# Designing a minibinder against a Nocardioides SRPBCC domain-containing protein

Target sequence: MSSTTTPGEILSSGFTAEISEVNPVTVEYSLTSHFDAPVARVREAWTTADQLAQWFGPSSREKATVDARPGGHWGLVFEMPDGAEMPLGGSYIEASDDTLVFTTGDPDNTAGDLASLCTVHLVADGDGTRQEFRQAGVHTDPAHAAGARDGWVTFFDQLADLVSARG

Starting binder: SAEELLKEIAKRVFSEEEAEEYLEILVEIYNSSKDKIEKLYEIFNVFSLKFGDNPEAKKLFKEFLKEITK

Folding the sequences together gives this model.
Amino acid sequence: MSSTTTPGEILSSGFTAEISEVNPVTVEYSLTSHFDAPVARVREAWTTADQLAQWFGPSSREKATVDARPGGHWGLVFEMPDGAEMPLGGSYIEASDDTLVFTTGDPDNTAGDLASLCTVHLVADGDGTRQEFRQAGVHTDPAHAAGARDGWVTFFDQLADLVSARG
Amino acid sequence: SAEELLKEIAKRVFSEEEAEEYLEILVEIYNSSKDKIEKLYEIFNVFSLKFGDNPEAKKLFKEFLKEITK
Repeated sequence: MSSTTTPGEILSSGFTAEISEVNPVTVEYSLTSHFDAPVARVREAWTTADQLAQWFGPSSREKATVDARPGGHWGLVFEMPDGAEMPLGGSYIEASDDTLVFTTGDPDNTAGDLASLCTVHLVADGDGTRQEFRQAGVHTDPAHAAGARDGWVTFFDQLADLVSARG
Repeated sequence: SAEELLKEIAKRVFSEEEAEEYLEILVEIYNSSKDKIEKLYEIFNVFSLKFGDNPEAKKLFKEFLKEITK
């Protein structure tokens, strides 16, 4: 039971890495997904703190913030299986109707870490949305980079569930 | 200015031998006619592994991000 337009399904992915034991380099990957919801609904799920915490996680909804504007800060607290908390956060560079650009690695809003740069493009696709996601970050190991990409696949499945539930 | 911040970051993260070349590369990227987001990816790639655990460079990069989002 498969289709190239199945909601939440990854339609394509890209992965680029030049990693060595001596000189780790930036690793980049991209994911293209389809959501059975309009662009504005998918954007809302990214930019509303309560919604972000629901699909990007598990995360604490009480501790999530999103100020989706150039210079704004986003943050949330990822809840690890052992009960530990992992703060995440960064700065927004752009937040238009169909494009979000933000950094990661600055949970306390104190330093511009270069952990990663993320871009989200949302393109209307019939009554739904094609999401084009790109992330470039510093990795010392291709397996860690592949794990991060696979984590996003899981989160985007959760995003699809959220926006398809009319919520 | 944003350009001055890039120069200052480069001086802190690159060796003296590298810094002049990378300063020219960064200034050229920043002042190019390319799309803003592609410029950021290029700047990010130049700096990516050089920050290490350099708090001064990270603070300056935060200021750079603030400057370009005014």

All structures and outcomes here are computed predictions, plausible but unverified by measurement.

## The binder's third helix

Q: Binder Tyr41 hydrogen-bonds to the backbone of target Leu117, Thr119 and Arg134, Asn45 grazes target Thr26, and Leu49 rests on target Val25 and Val138. Would Y41Q+N45R+L49S be a step backward?

A: Yes, predicted binding worsens greatly, and no reliable placement emerges. Losing the tyrosine's ring and hydrogen bonds is a likely cause, though its effect is not isolated.

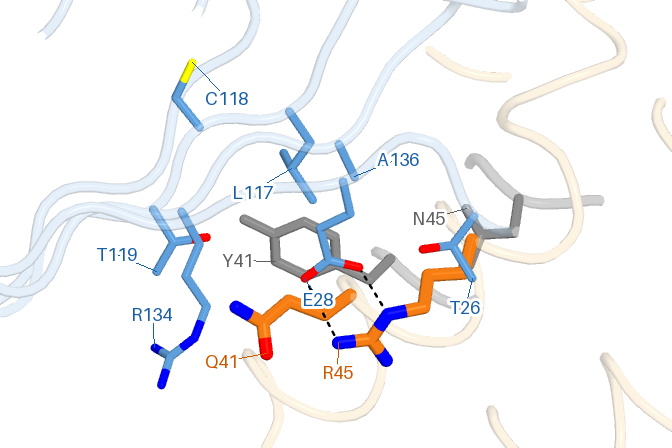
Y41Q+N45R near target Thr26, Leu117, Thr119 and Arg134, with old side chains gray, new ones orange and target residues blue. Throughout, dashed lines are the polar contacts of just the one model drawn; only those that persist from model to model count as bonds in the text.

Q: Binder Leu49 touches target Val25 and Val138, while Ala2 and Asn54 make no lasting contact. Would A2S+L49E+N54S help or hurt?

A: Help, by prediction, and all three carry forward. Glu49 only skims target Asn23 and Val25, while binder Leu40 gains contact with target Leu117, and Leu65 with target Ile93. The binder may be settling better onto that hydrophobic patch.

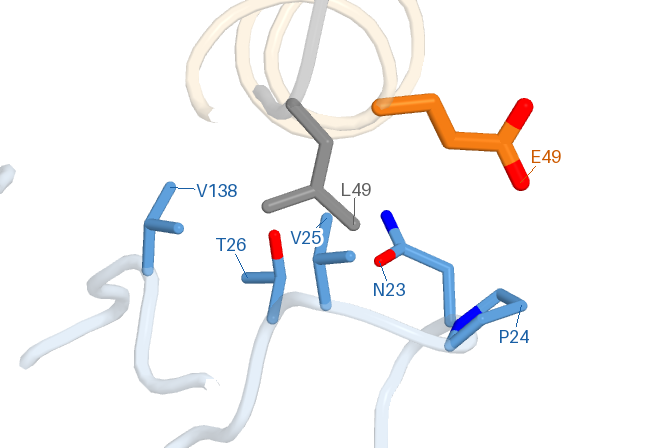
L49E beside target Asn23, Val25 and Val138.

Q: Binder Ile37 lies against target Val101, Leu40 against target Ile93 and Leu117, and Thr69 against target Pro70 and Ile93. Which way does binding move with I37Q+L40V+T69N?

A: Steeply downward in the model, with no dependable bound arrangement. A polar glutamine and a shorter valine probably cover the hydrophobic patch poorly.

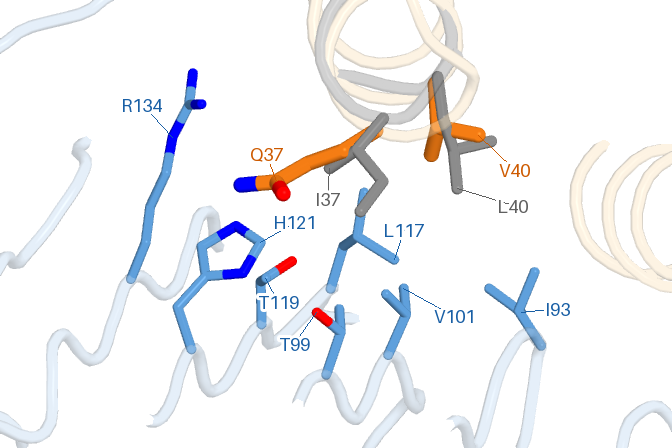
I37Q+L40V laid onto the earlier design's pose, near target Ile93, Val101 and Leu117.

Q: Binder Leu40 covers target Ile93 and Leu117, Phe44 meets target Ser116, Leu117 and Ala136, and Lys62 touches target Pro107. Is L40Y+F44H+K62N going to bind worse?

A: Yes, far worse, as computed. Tyr40 hydrogen-bonds to target Glu94, His44 to the backbone of target Ala115, and Asn62 touches target Thr103, but contacts with target Val138 and Pro70 disappear. The new polar bonds may not repay the loss of hydrophobic packing.

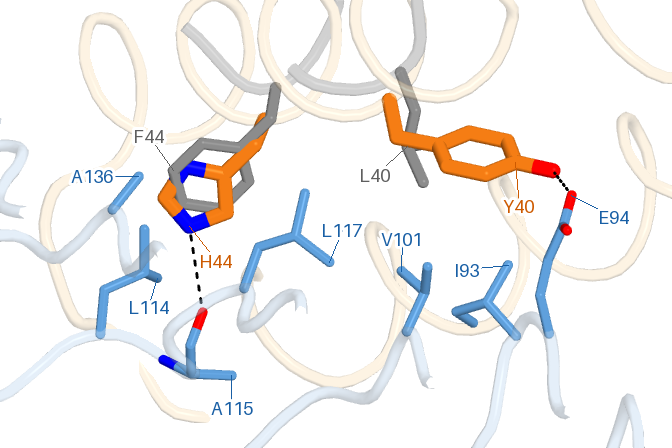
L40Y+F44H among target Ile93, Glu94, Ala115 and Leu117.

## The rim around binder positions 48 and 49

Q: Binder Leu40 sits on target Ile93 and Leu117, Asn45 touches target Val22 and Asn23, and Ser48 hydrogen-bonds to target Asn23 and Thr26. Would L40W+N45V+S48V set the binder back?

A: Yes, expected binding falls sharply, and the binder's position becomes uncertain. Tryptophan may be too bulky here, and valine cannot make serine's side-chain hydrogen bonds.

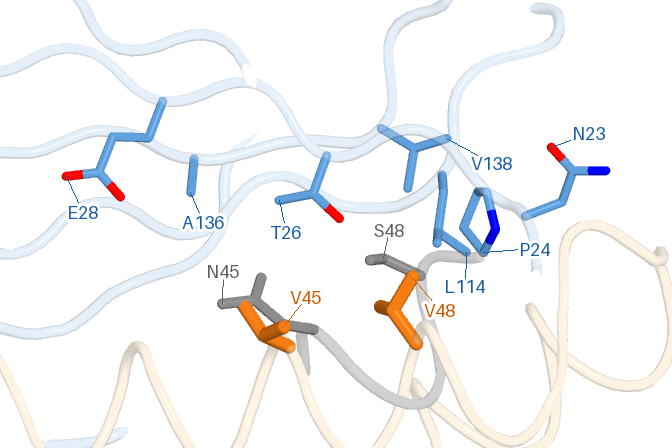
N45V+S48V near target Asn23 and Thr26.

Q: Binder Glu49 brushes target Asn23 and Val25, Phe51 contacts target Val138, and Lys58 leans on target Leu114. Would E49F+F51Y+K58Q help or hurt?

A: Hurt, and badly, the model says. Phe49 hardly reaches target Ile19 and Pro24, Tyr51 moves to target Ala115, Gln58 has no stable partner, and binder Thr69 leaves target Pro70. The added ring apparently gains too little to offset the losses.

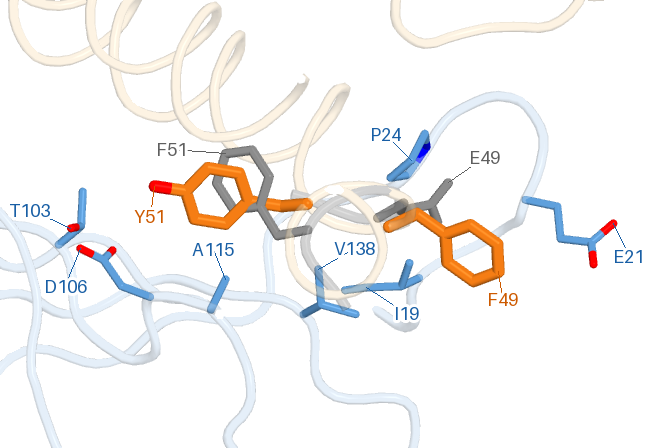
E49F+F51Y with the old binder laid onto the new pose, near target Ile19, Pro24, Ala115 and Val138.

Q: Binder Ser48 bonds to target Asn23 and Thr26, Glu49 skims target Asn23 and Val25, and Thr69 meets target Pro70 and Ile93. In which direction does S48G+E49Y+T69W take binding?

A: Downward, by a large predicted margin. Trp69 adds a hydrogen bond to the backbone of target Ile93, but Gly48 and Tyr49 make only glancing contacts. The binder shifts, with Phe44 losing target Ala136 and Phe51 losing target Val138, which probably outweighs the local gain.

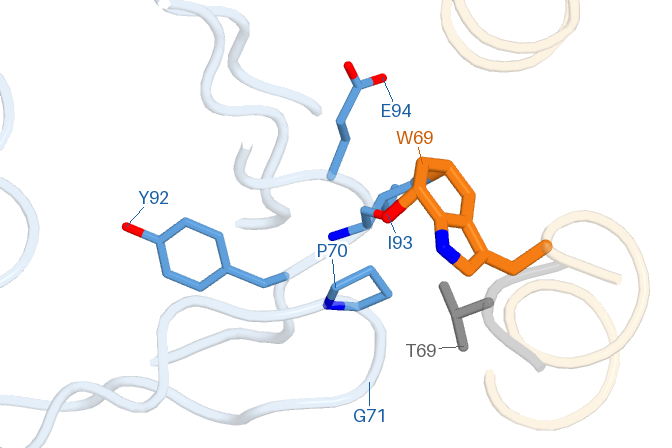
T69W beside target Pro70, Ile93 and Glu94.

Q: Binder Ser48 and Thr69 have those same partners, and Lys62 rests on target Pro107. Will S48Y+K62N+T69L bind worse?

A: Yes, it is predicted to bind much worse. Tyr48 hydrogen-bonds to the backbone of target His139 and Thr140, Asn62 stays on target Pro107, and Leu69 keeps only target Ile93. Binder Phe51 loses target Val138, but other contacts appear, so the contacts leave the size of the drop unexplained.

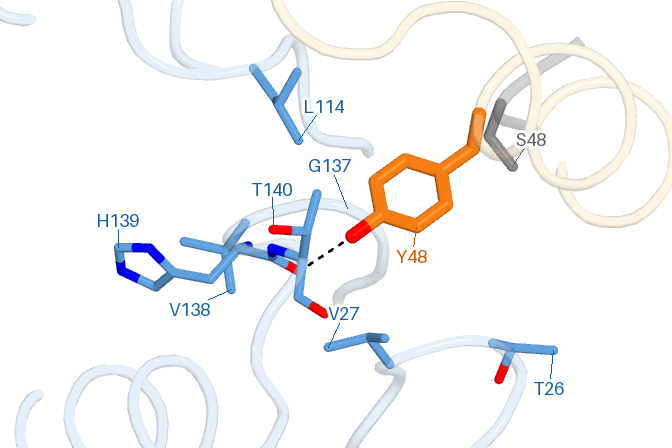
S48Y near target Thr26, His139 and Thr140.

## The charged flanks and the helices behind them

Q: Binder Glu38 forms a salt bridge with target Arg134, Glu49 grazes target Asn23 and Val25, and Lys58 touches target Leu114. Would E38M+E49I+K58R be a step backward?

A: Yes, modelled binding deteriorates severely, leaving no trustworthy complex. Neutral methionine cannot pair with the arginine's charge, which plausibly contributes.

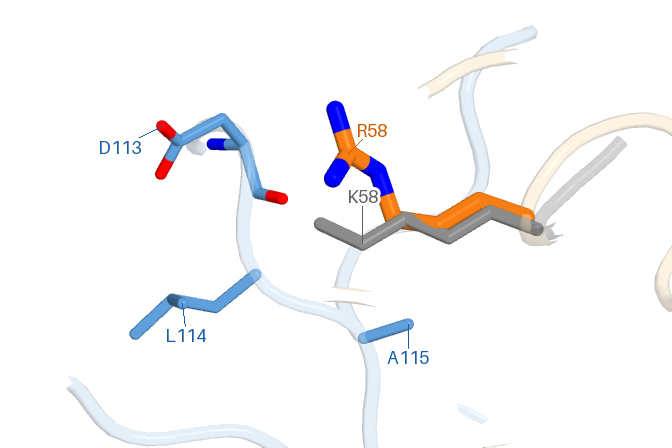
K58R beside target Asp113, Leu114 and Ala115.

Q: Binder Leu5, Ala19 and Glu56, in the first, second and fourth helices, have no regular contact with the target. Would L5I+A19I+E56Q help or hurt?

A: Help: predicted binding improves, making this the best design so far. The new residues make no steady contact either, so contacts do not explain the gain. Altered packing or charge within the binder is one possibility.

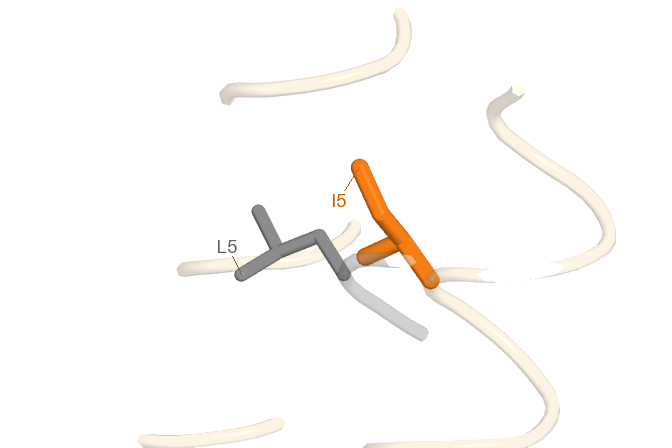
L5I, with no target residue close enough to draw.

Q: Binder Ile37 now touches target Val101 and Thr119, Glu38 pairs with target Arg134, and Lys62 pairs with target Asp106 while touching Leu114. Which way does binding go with I37K+E38Y+K62R?

A: Far downward, by prediction, and the binder cannot be placed with confidence. Lys37 would bring charge against a hydrophobic residue, and Tyr38 gives up the salt bridge. Either could be responsible.

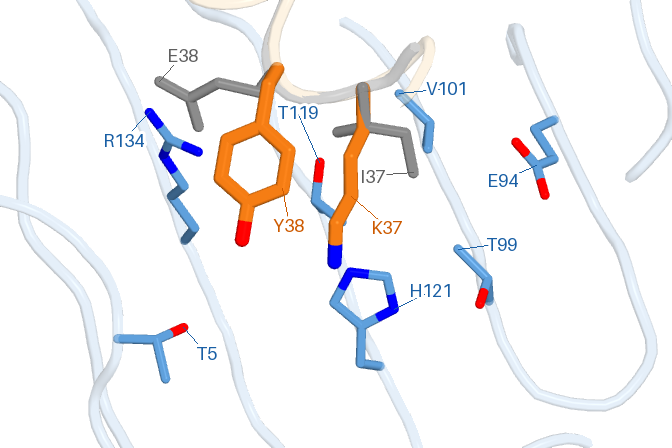
I37K+E38Y laid onto the earlier design's pose, near target Val101, Thr119 and Arg134.

## The hydrophobic face and its borders

Q: Binder Tyr41 bonds to target Leu117, Thr119 and Arg134, Phe51 covers target Leu114 and Val138, and Leu65 meets target Ile93. Is Y41L+F51K+L65V going to bind worse?

A: Yes, far worse in the model, with no credible docking. Leucine is hydrophobic but lacks tyrosine's reach and hydroxyl, and the other substitutions may thin the packing further.

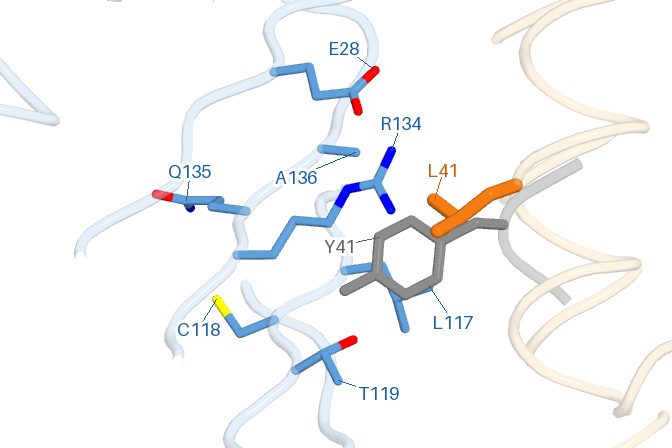
Y41L among target Leu117, Thr119, Arg134 and Ala136.

Q: Binder Gly52 and Asp53 lack stable target contacts, while Leu65 rests on target Ile93. Would G52S+D53L+L65F lose ground?

A: Yes, a great deal of predicted affinity. Phe65 reaches target Ile93, Thr103 and Leu117, Ser52 and Leu53 remain unengaged, and binder Thr69 loses target Pro70. The larger ring may nudge the fourth helix, or the other substitutions may strain the end of the third.

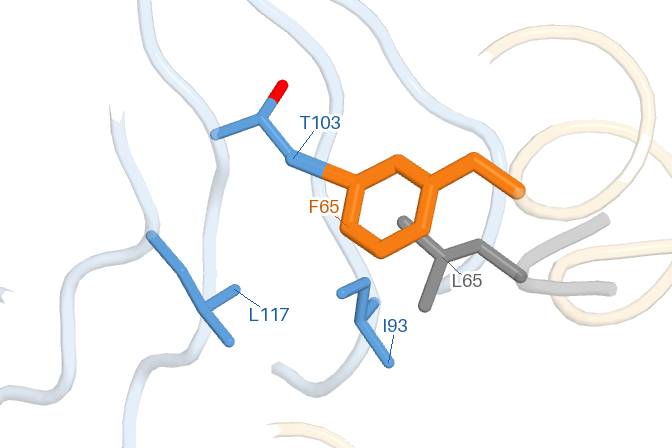
L65F against target Ile93, Thr103 and Leu117.

Q: Binder Phe14 in a loop, Gly52 in the third helix and Lys66 in the fourth have no persistent target partners. Would F14K+G52K+K66H help or hurt?

A: Help, as computed, and all three are kept. Lys52 just grazes target Thr110, and the other two stay out of contact. Binder Phe44 loses target Leu114, and Lys58 loses its salt bridge to target Asp113, so contacts do not account for the improvement. Added positive charge might suit this acidic target.

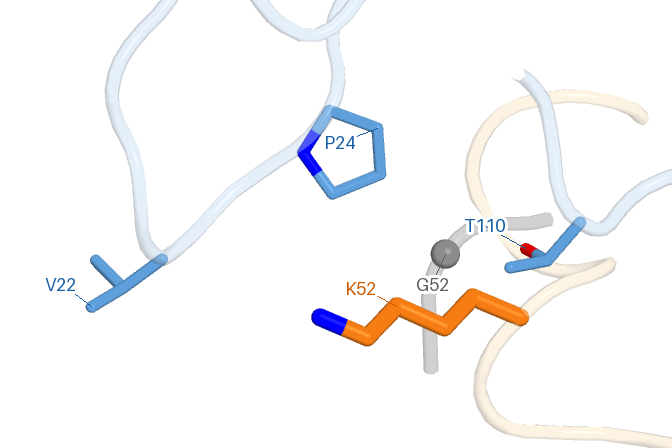
G52K with target Val22, Pro24 and Thr110.

Q: Binder Tyr41 holds its hydrogen bonds, Phe44 lies across target Ser116, Leu117, Ala136 and Gly137, and Phe61 touches target Leu114. In which direction does Y41L+F44V+F61I move binding?

A: Downward: expected binding deteriorates greatly, and no convincing pose remains. Smaller aliphatic side chains probably cannot fill the space these rings occupy.

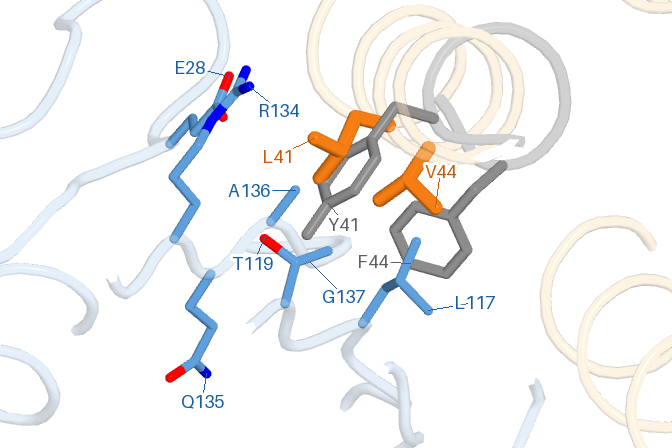
Y41L+F44V near target Leu117, Thr119, Ala136 and Gly137.

Q: Binder Phe44 spans that same surface, Lys52 brushes target Thr110, and Lys62 leans on target Leu114. Will F44V+K52H+K62S bind worse?

A: Yes, much worse, by prediction. Val44 retains only target Leu117, while His52 and Ser62 find no lasting partners. The binder shifts, and target Leu117 loses both its packing with Leu40 and its backbone hydrogen bond with Tyr41. This suggests that the Phe44 ring helps seat its neighbours.

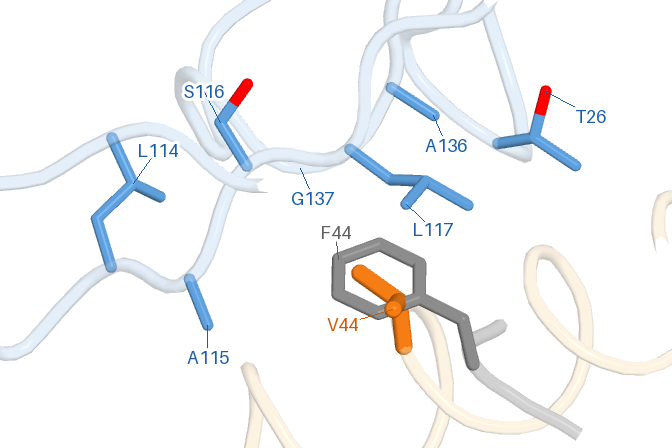
F44V beside target Ser116, Leu117, Ala136 and Gly137.

## The whole interface

The best design overall combines A2S+L49E+N54S, L5I+A19I+E56Q and F14K+G52K+K66H, and is predicted to bind far better than the start.

Final binder: SSEEILKEIAKRVKSEEEIEEYLEILVEIYNSSKDKIEKLYEIFNVFSEKFKDSPQAKKLFKEFLHEITK

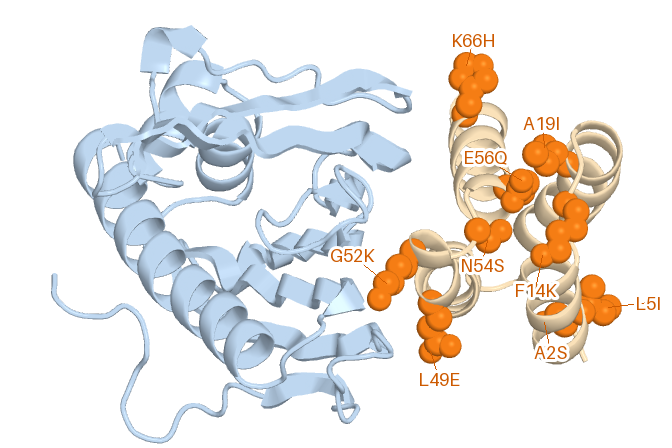
The final complex, with the target pale blue, the binder pale orange and side chains that differ from the start as orange spheres.

The predictions favor a binder whose third helix presents two aromatic side chains to the target's strands. Binder Tyr41 supplies both packing and hydrogen bonds at target Leu117, Thr119 and Arg134, while Phe44 covers target Ser116, Leu117, Ala136 and Gly137.

Around them, the favored design has medium-sized aliphatic residues, Ile37, Leu40 and Leu65, over target Val101, Ile93 and Leu117, and an acidic Glu38 opposite target Arg134. Binder Phe51, Phe61 and the long side chains of Lys58 and Lys62 gather around target Leu114. Small polar residues finish the edges, with Ser48 at target Thr26 and Thr69 at target Pro70, Gly71 and Ile93.

The predictions disfavor variants that shrink the central rings, put polar or charged groups on the hydrophobic patch, remove the Glu38 salt bridge, or add bulk at binder positions 40, 48, 65 or 69, even when new contacts form. Because substitutions come in groups, each position's share is an inference. The predicted gains come from leaving the central residues intact while changing the rim and positions away from the target.